The binder covers a largely helical surface on an EF-hand domain-containing protein from flowering plants (Mesangiospermae), where nonpolar side chains lie among polar and charged ones. The target sequence may represent a single domain.

Target: MENKAILKEWFERVDSEKTGSITAVQLKRALAVGNLELSISVVEQMIRMYDFDRNGTMSFEEFVALNKFLLKVQHAFSDLERGRGYLVPDDVYEALVKIGFSLDSPSFYSVCESFDQKKNGRFRLDDFMSLCIFVHSARNLFSSFDTAKQGRVTLDFNQFVYCTANCRI

Starting minibinder, 72 residues: ERRPLAYLIRQIDRSGGNAEAAVFWALLGMNDSRESKRRMRRAVRRALRRARRRGATPEDEDNFDFALKFLQ

Folding the sequences together gives this model.
Amino acid sequence: MENKAILKEWFERVDSEKTGSITAVQLKRALAVGNLELSISVVEQMIRMYDFDRNGTMSFEEFVALNKFLLKVQHAFSDLERGRGYLVPDDVYEALVKIGFSLDSPSFYSVCESFDQKKNGRFRLDDFMSLCIFVHSARNLFSSFDTAKQGRVTLDFNQFVYCTANCRI
Amino acid sequence: ERRPLAYLIRQIDRSGGNAEAAVFWALLGMNDSRESKRRMRRAVRRALRRARRRGATPEDEDNFDFALKFLQ
């Protein structure tokens, strides 16, 4: 990314308290400027994806990583929305593939149903973004248990509760 | 023209001259081609003219200048 210095300047504008990191409230406000109405829980999940310090805030380097992911999400959405302002499920599947996620039918259908807030089969950028944050978080968590890269893990009940609590949106 | 660019330009135009919205959408276009960035700069300048007609504040002007930096 050629413009890291300019991205740093934007980060500093979002960091209104000048703490050196941004909170979920600050990030939610910044996204709302673009008319992206994401729940606080989704925005908290965005921070958790990159917050290995576990302090609940996002550093500049973590913000750069989030920005790269959101650019992928926006690009995939824009490529398929065809001027409508939303994706339909077939588009959502294709967009997920472009981002690097390939879900089987039961998983894909379940995810679509969970994120179809209006129950009309139409996914605006904010709906699609929330969906992508969930799928990305789930993959990160799965990968943390799948250290042997087997493509499957065995979890006991406590580990399962841990996983679902950390992917909760 | 790429669909991602058209969507970004529509969002800038639909912002009605909101300077913070211009910054947000310009951020998402900052890694595009020279031609794409030139077209986005035109959209940001259209938004700036709208803001000026409605009494843009110094903060608005600073935000529009900042949005144009993303697109250089």

All structures and binding effects here are computed predictions, not measurements. Each candidate is made from, and compared with, the best design so far, called the reference.

## Candidate 1: F66Y

Phe66, in binder helix 4, rests against target Ile6, Glu9, Trp10 and Arg13. F66Y gives a worse predicted binder. The variant cannot be placed reliably on the target, so no contacts are available to explain the cost of the added hydroxyl.

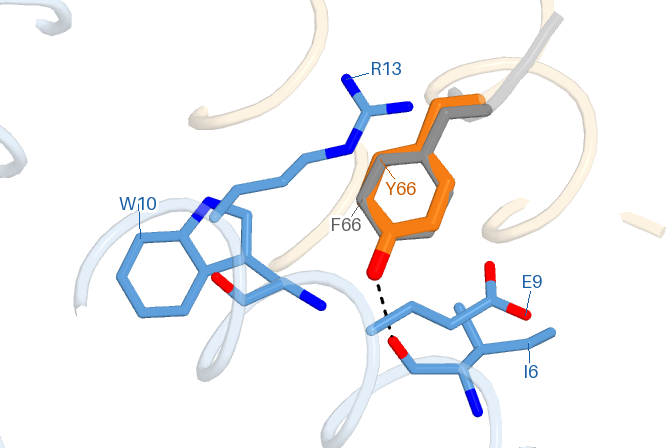
F66Y, with the old side chain gray, the new one orange, and target Ile6, Glu9, Trp10 and Arg13 blue. Each close-up shows one of several predicted models, with close polar atoms joined by dashes; the description keeps to bonds found in a majority of the models.

## Candidate 2: L27N

Leu27, in binder helix 2, contacts target Trp10. The model says L27N strengthens the interface, and the edit is carried forward. Asn27 keeps that contact and hydrogen-bonds to target Asn67, while binder Val23 now also meets Trp10. An amide probably suits this boundary between aromatic and polar surface better than leucine does.

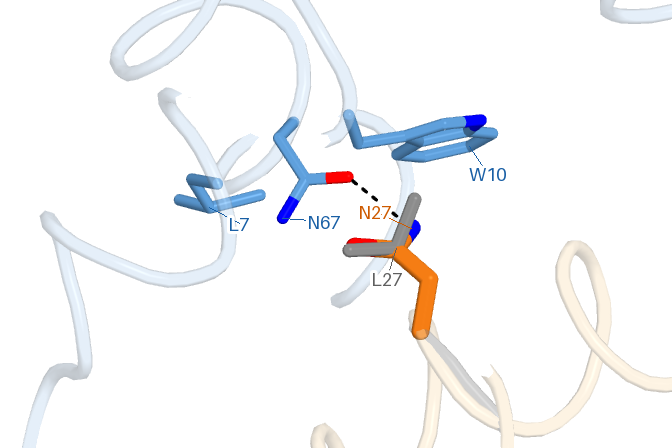
L27N beside target Leu7, Trp10 and Asn67.

## Candidate 3: L28F

Leu28, in binder helix 2, touches target Gln74. Relative to the reference, L28F is predicted to favor complex formation greatly, and it joins L27N. Phe28 spans target Leu70, Leu71 and Gln74. Elsewhere, binder Phe24 reaches target Ala30, and binder Arg3 loses its hydrogen bond to the backbone of target Asp79. The larger ring likely covers hydrophobic surface that leucine leaves underfilled.

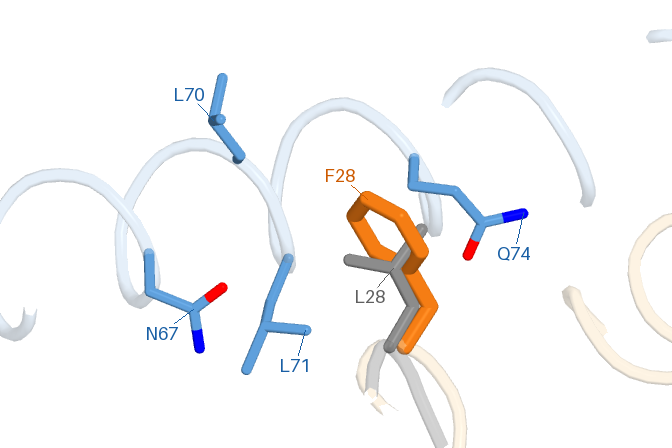
L28F with target Asn67, Leu70, Leu71 and Gln74.

## Candidate 4: P4R

Pro4, in binder helix 1, lies against target His75 and Ser78. For P4R, the prediction is essentially no change from the reference, which stays. Arg4 adds contact with target Gln74 and a hydrogen bond to His75, and binder Arg3 regains its bond to target Asp79. Binder Leu8 loses Gln74, perhaps offsetting these gains.

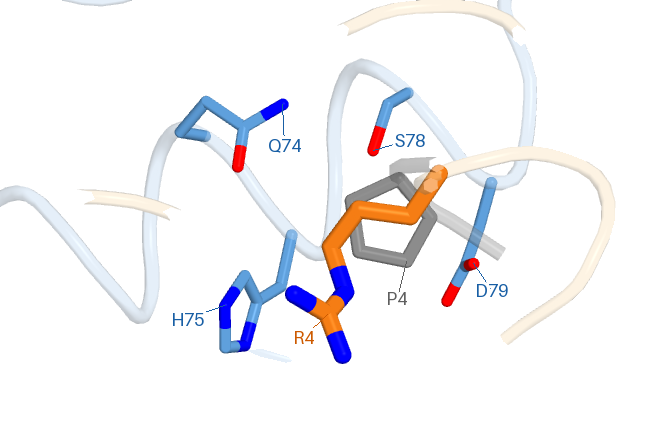
P4R near target Gln74, His75, Ser78 and Asp79.

## Candidate 5: F66K

Lysine replaces the binder ring that contacts target Ile6, Glu9, Trp10 and Arg13. As modeled, the F66K binder severely underperforms the reference. No dependable bound arrangement emerges. A flexible, charged chain presumably cannot reproduce the ring's broad packing, even with a target glutamate nearby.

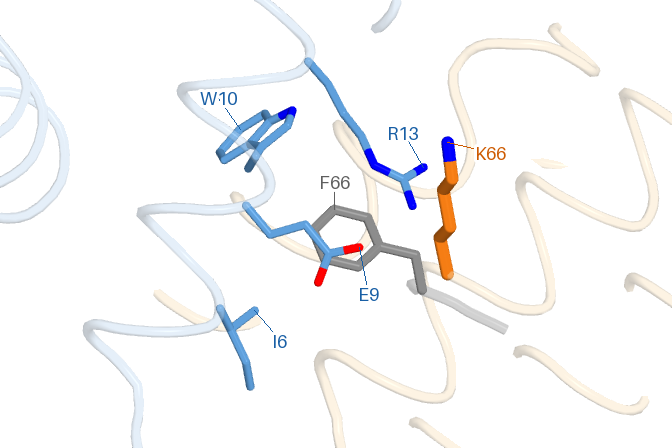
The F66K variant laid onto the earlier design's pose, with target Ile6, Glu9, Trp10 and Arg13.

## Candidate 6: F24Y

Phe24, in binder helix 2, sits among target Trp10, Ala30, Leu31, Gly34 and Leu36. Predicted engagement of the target wanes with F24Y. Tyr24 loses Ala30 and Leu36, binder Tyr7 leaves target Leu125, and binder Asn31 loses its hydrogen bond to target Asn3. Binder Arg3 also nears the like-charged target Arg82. The mostly nonpolar pocket seems to accommodate a hydroxyl poorly.

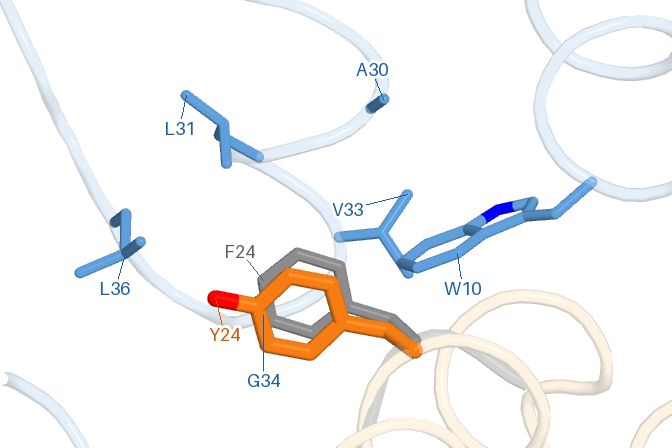
F24Y among target Trp10, Ala30, Leu31, Val33, Gly34 and Leu36.

## Candidate 7: F66Y

This edit recurs, now alongside L27N/L28F, where binder Phe66 still meets target Ile6, Glu9, Trp10 and Arg13. F66Y yields a worse binder in the prediction. Tyr66 retains those neighbors and hydrogen-bonds to the backbone of Ile6 and Trp10. These bonds may not repay the cost of removing water from the hydroxyl.

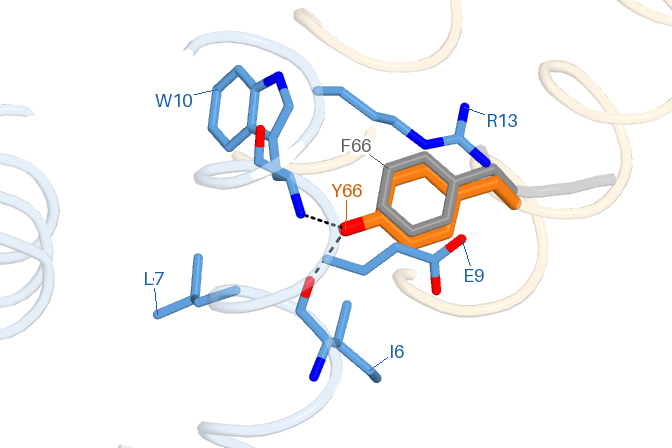
F66Y against target Ile6, Leu7, Glu9, Trp10 and Arg13.

## Candidate 8: R3K

Arg3, in binder helix 1, only grazes target Ser78 and Asp79. According to the model, R3K leaves interface strength intact, and the reference stands. Lys3 finds no lasting partner, suggesting that the arginine contributes little in this reference.

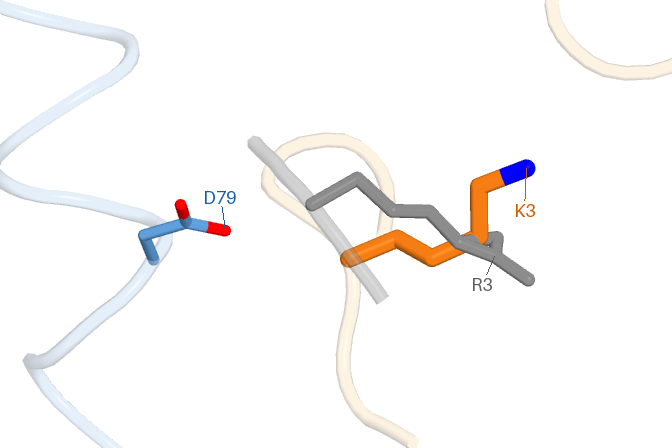
R3K near target Asp79.

## Candidate 9: W25M

Trp25, in binder helix 2, bridges target Gly34 and Leu125. Compared with the reference, W25M is predicted to disfavor complex formation. Met25 merely brushes target Val33, and binder Phe24 loses target Ala30 and Gly34, although binder Phe28 gains target Met129. The broad indole probably both covers the target and supports the neighboring Phe24.

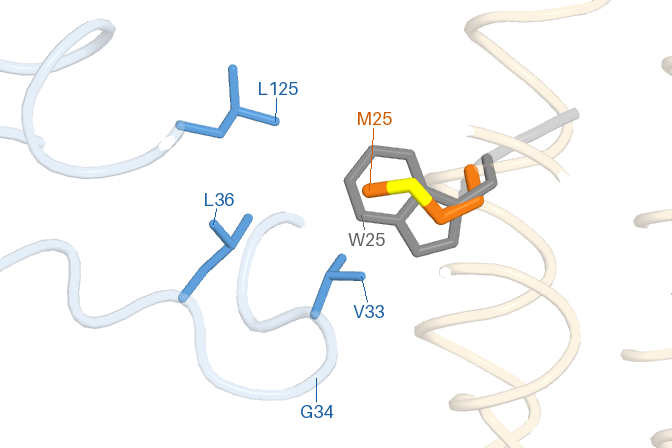
W25M with target Val33, Gly34, Leu36 and Leu125.

## Candidate 10: R10N

Arg10, in binder helix 1, forms a salt bridge with target Glu81 and touches Gly83. The computed result for R10N is about level with the reference, which is retained. Asn10 makes no persistent target contact. Binder Arg3 gains packing and a hydrogen bond with target His75, while binder Pro4 loses target Ser78. The salt bridge appears dispensable, or its loss is compensated.

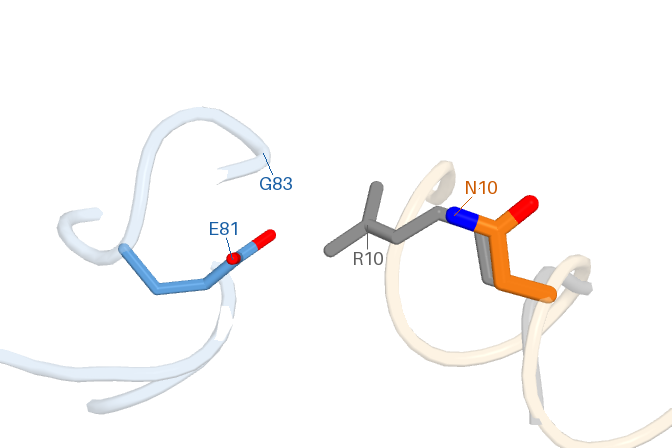
R10N beside target Glu81 and Gly83.

## Candidate 11: R10L

Leucine replaces the same binder arginine, the partner of target Glu81 and Gly83. In the model, the R10L binder falls far short of the reference. Leu10 has no stable contact, and the binder shifts on the target. Since asparagine also forfeits the salt bridge, the likelier problem is that a hydrophobic side chain here encourages a different placement.

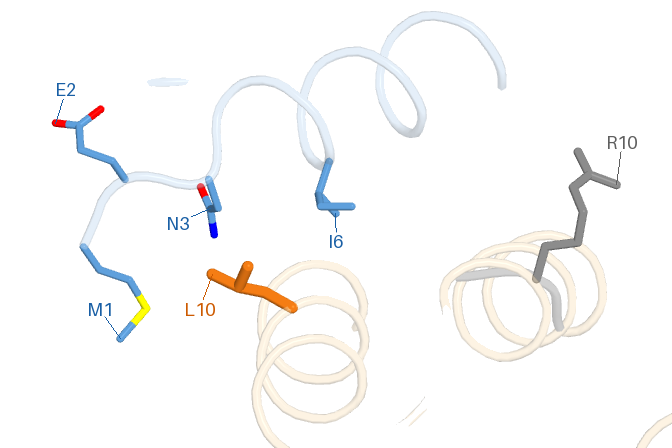
R10L, with the old binder laid onto the new pose, near target Met1, Glu2, Asn3 and Ile6.

## Candidate 12: F70K

Phe70, in binder helix 4, leans on target Ile6 and Trp10. Modeled engagement of the target drops sharply with F70K. Lys70 touches the same residues, while binder Met30 trades target Leu7 for Ile6. The penalty probably reflects putting a charge against nonpolar surface in place of an aromatic ring.

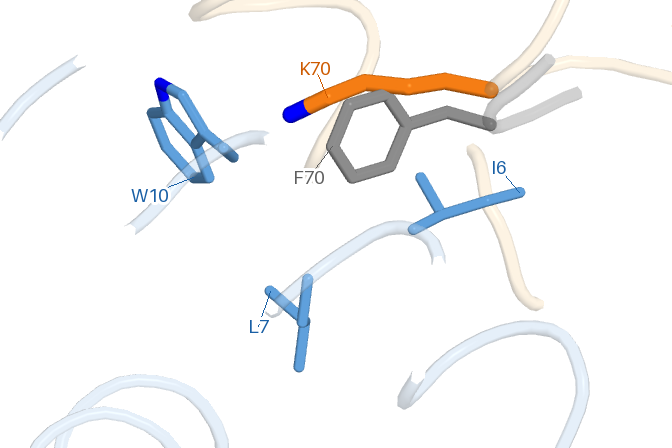
F70K against target Ile6, Leu7 and Trp10.

## Candidate 13: P4I

Isoleucine replaces binder Pro4, which adjoins target His75 and Ser78. P4I brings no appreciable change in predicted binding and is not kept. Ile4 contacts target His75 and Asp79, and binder Arg3 bonds to the Asp79 backbone. Binder Leu8 and Phe24 lose target Gln74 and Ala30, respectively, so gains and losses may balance.

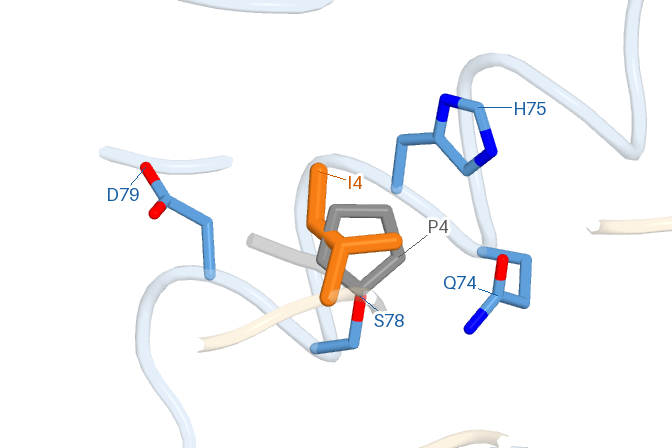
P4I beside target Gln74, His75, Ser78 and Asp79.

## Candidate 14: A21E

Ala21, in binder helix 2, makes glancing contact with target Val33. The model finds that A21E leaves the interface about as strong, so alanine stays. Glu21 rests on Val33 and hydrogen-bonds to target Asn35, but binder Val23 loses target Trp10. The new contacts may simply make up for the lost packing.

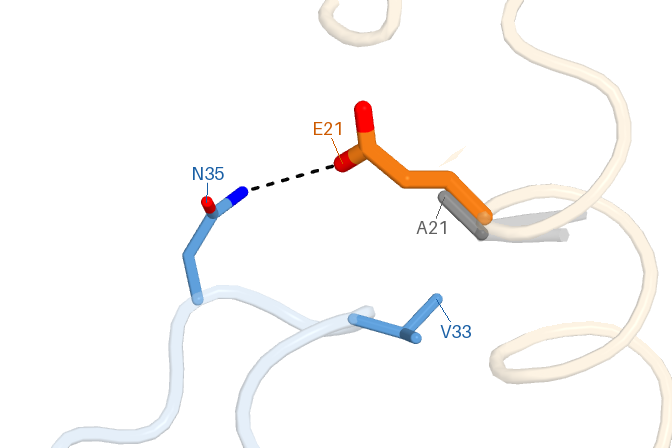
A21E with target Val33 and Asn35.

## Candidate 15: D32F

Asp32, in a binder loop, has no consistent contact with the target. Relative to the reference, D32F is predicted to favor complex formation, and it is carried forward. Phe32 only skims target His75. Binder Arg3 bonds to the backbone of target Asp79 but nears Arg82, while binder Tyr7, Leu8 and Phe24 lose target Leu125, Gln74 and Ala30, respectively. These contacts do not explain the gain.

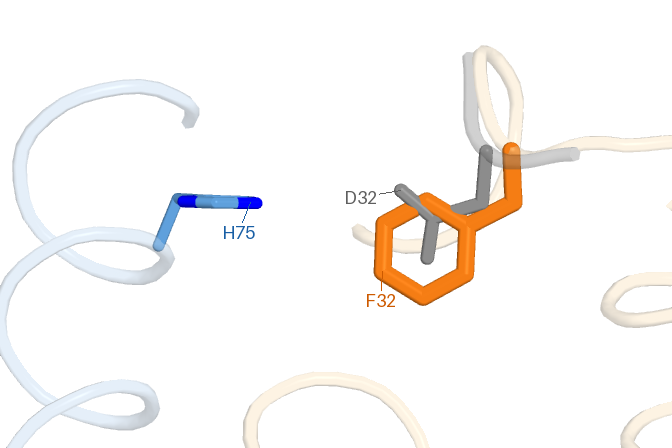
D32F near target His75.

## Candidate 16: D13E

Asp13, in binder helix 1, lacks a regular partner on the target. For D13E, the prediction is no real change from the reference, and the edit is not kept. Glu13 also stays unengaged, so a longer side chain of the same charge likely matters little.

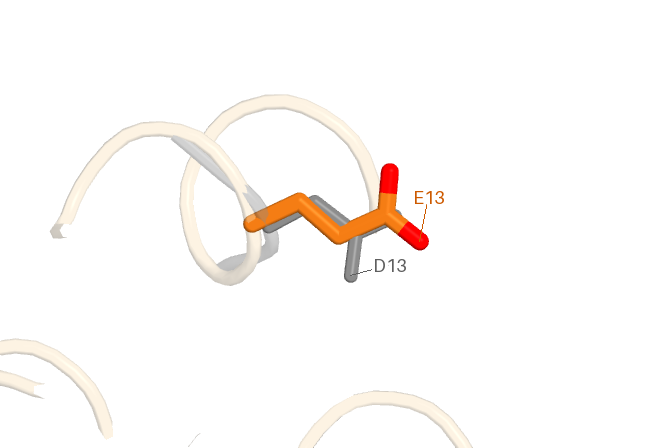
D13E, with no target residue close enough to be drawn.

## The final design and the target's preferences

The best design is candidate 15, L27N/L28F/D32F. It ranks far above the start in predicted binding, and its interface is modeled with confidence.

Final sequence: ERRPLAYLIRQIDRSGGNAEAAVFWANFGMNFSRESKRRMRRAVRRALRRARRRGATPEDEDNFDFALKFLQ

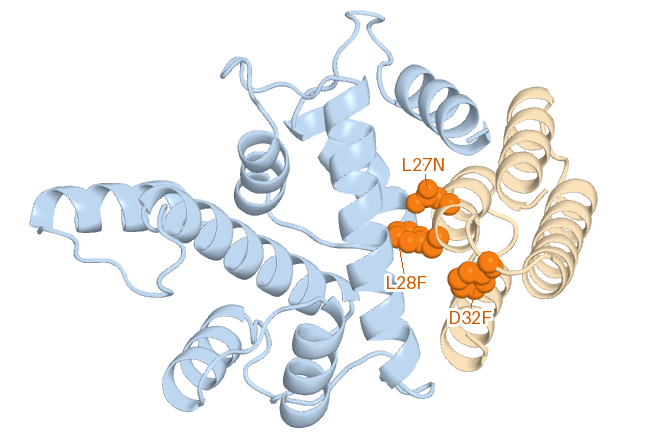
The final complex, with the target pale blue, the binder pale orange, and the L27N/L28F/D32F side chains as orange spheres.

The predictions favor an aromatic core on binder helices 2 and 4: Phe24 by target Leu31 and Leu36, Trp25 across Gly34 and Leu125, Phe28 on Leu70 and Leu71, and Phe66 and Phe70 over Ile6 and Trp10. They prefer asparagine to leucine at binder position 27, within reach of target Asn67, and phenylalanine at loop position 32, for unclear reasons.

Binder positions 3, 4, 13 and 21 tolerate the edits tried, but extra hydrogen bonds there bring no predicted benefit. Position 10 accepts the polar arginine or asparagine. The predictions argue against leucine at that position, hydroxyls on the rings at 24 and 66, the smaller methionine at 25, and lysine at 66 or 70.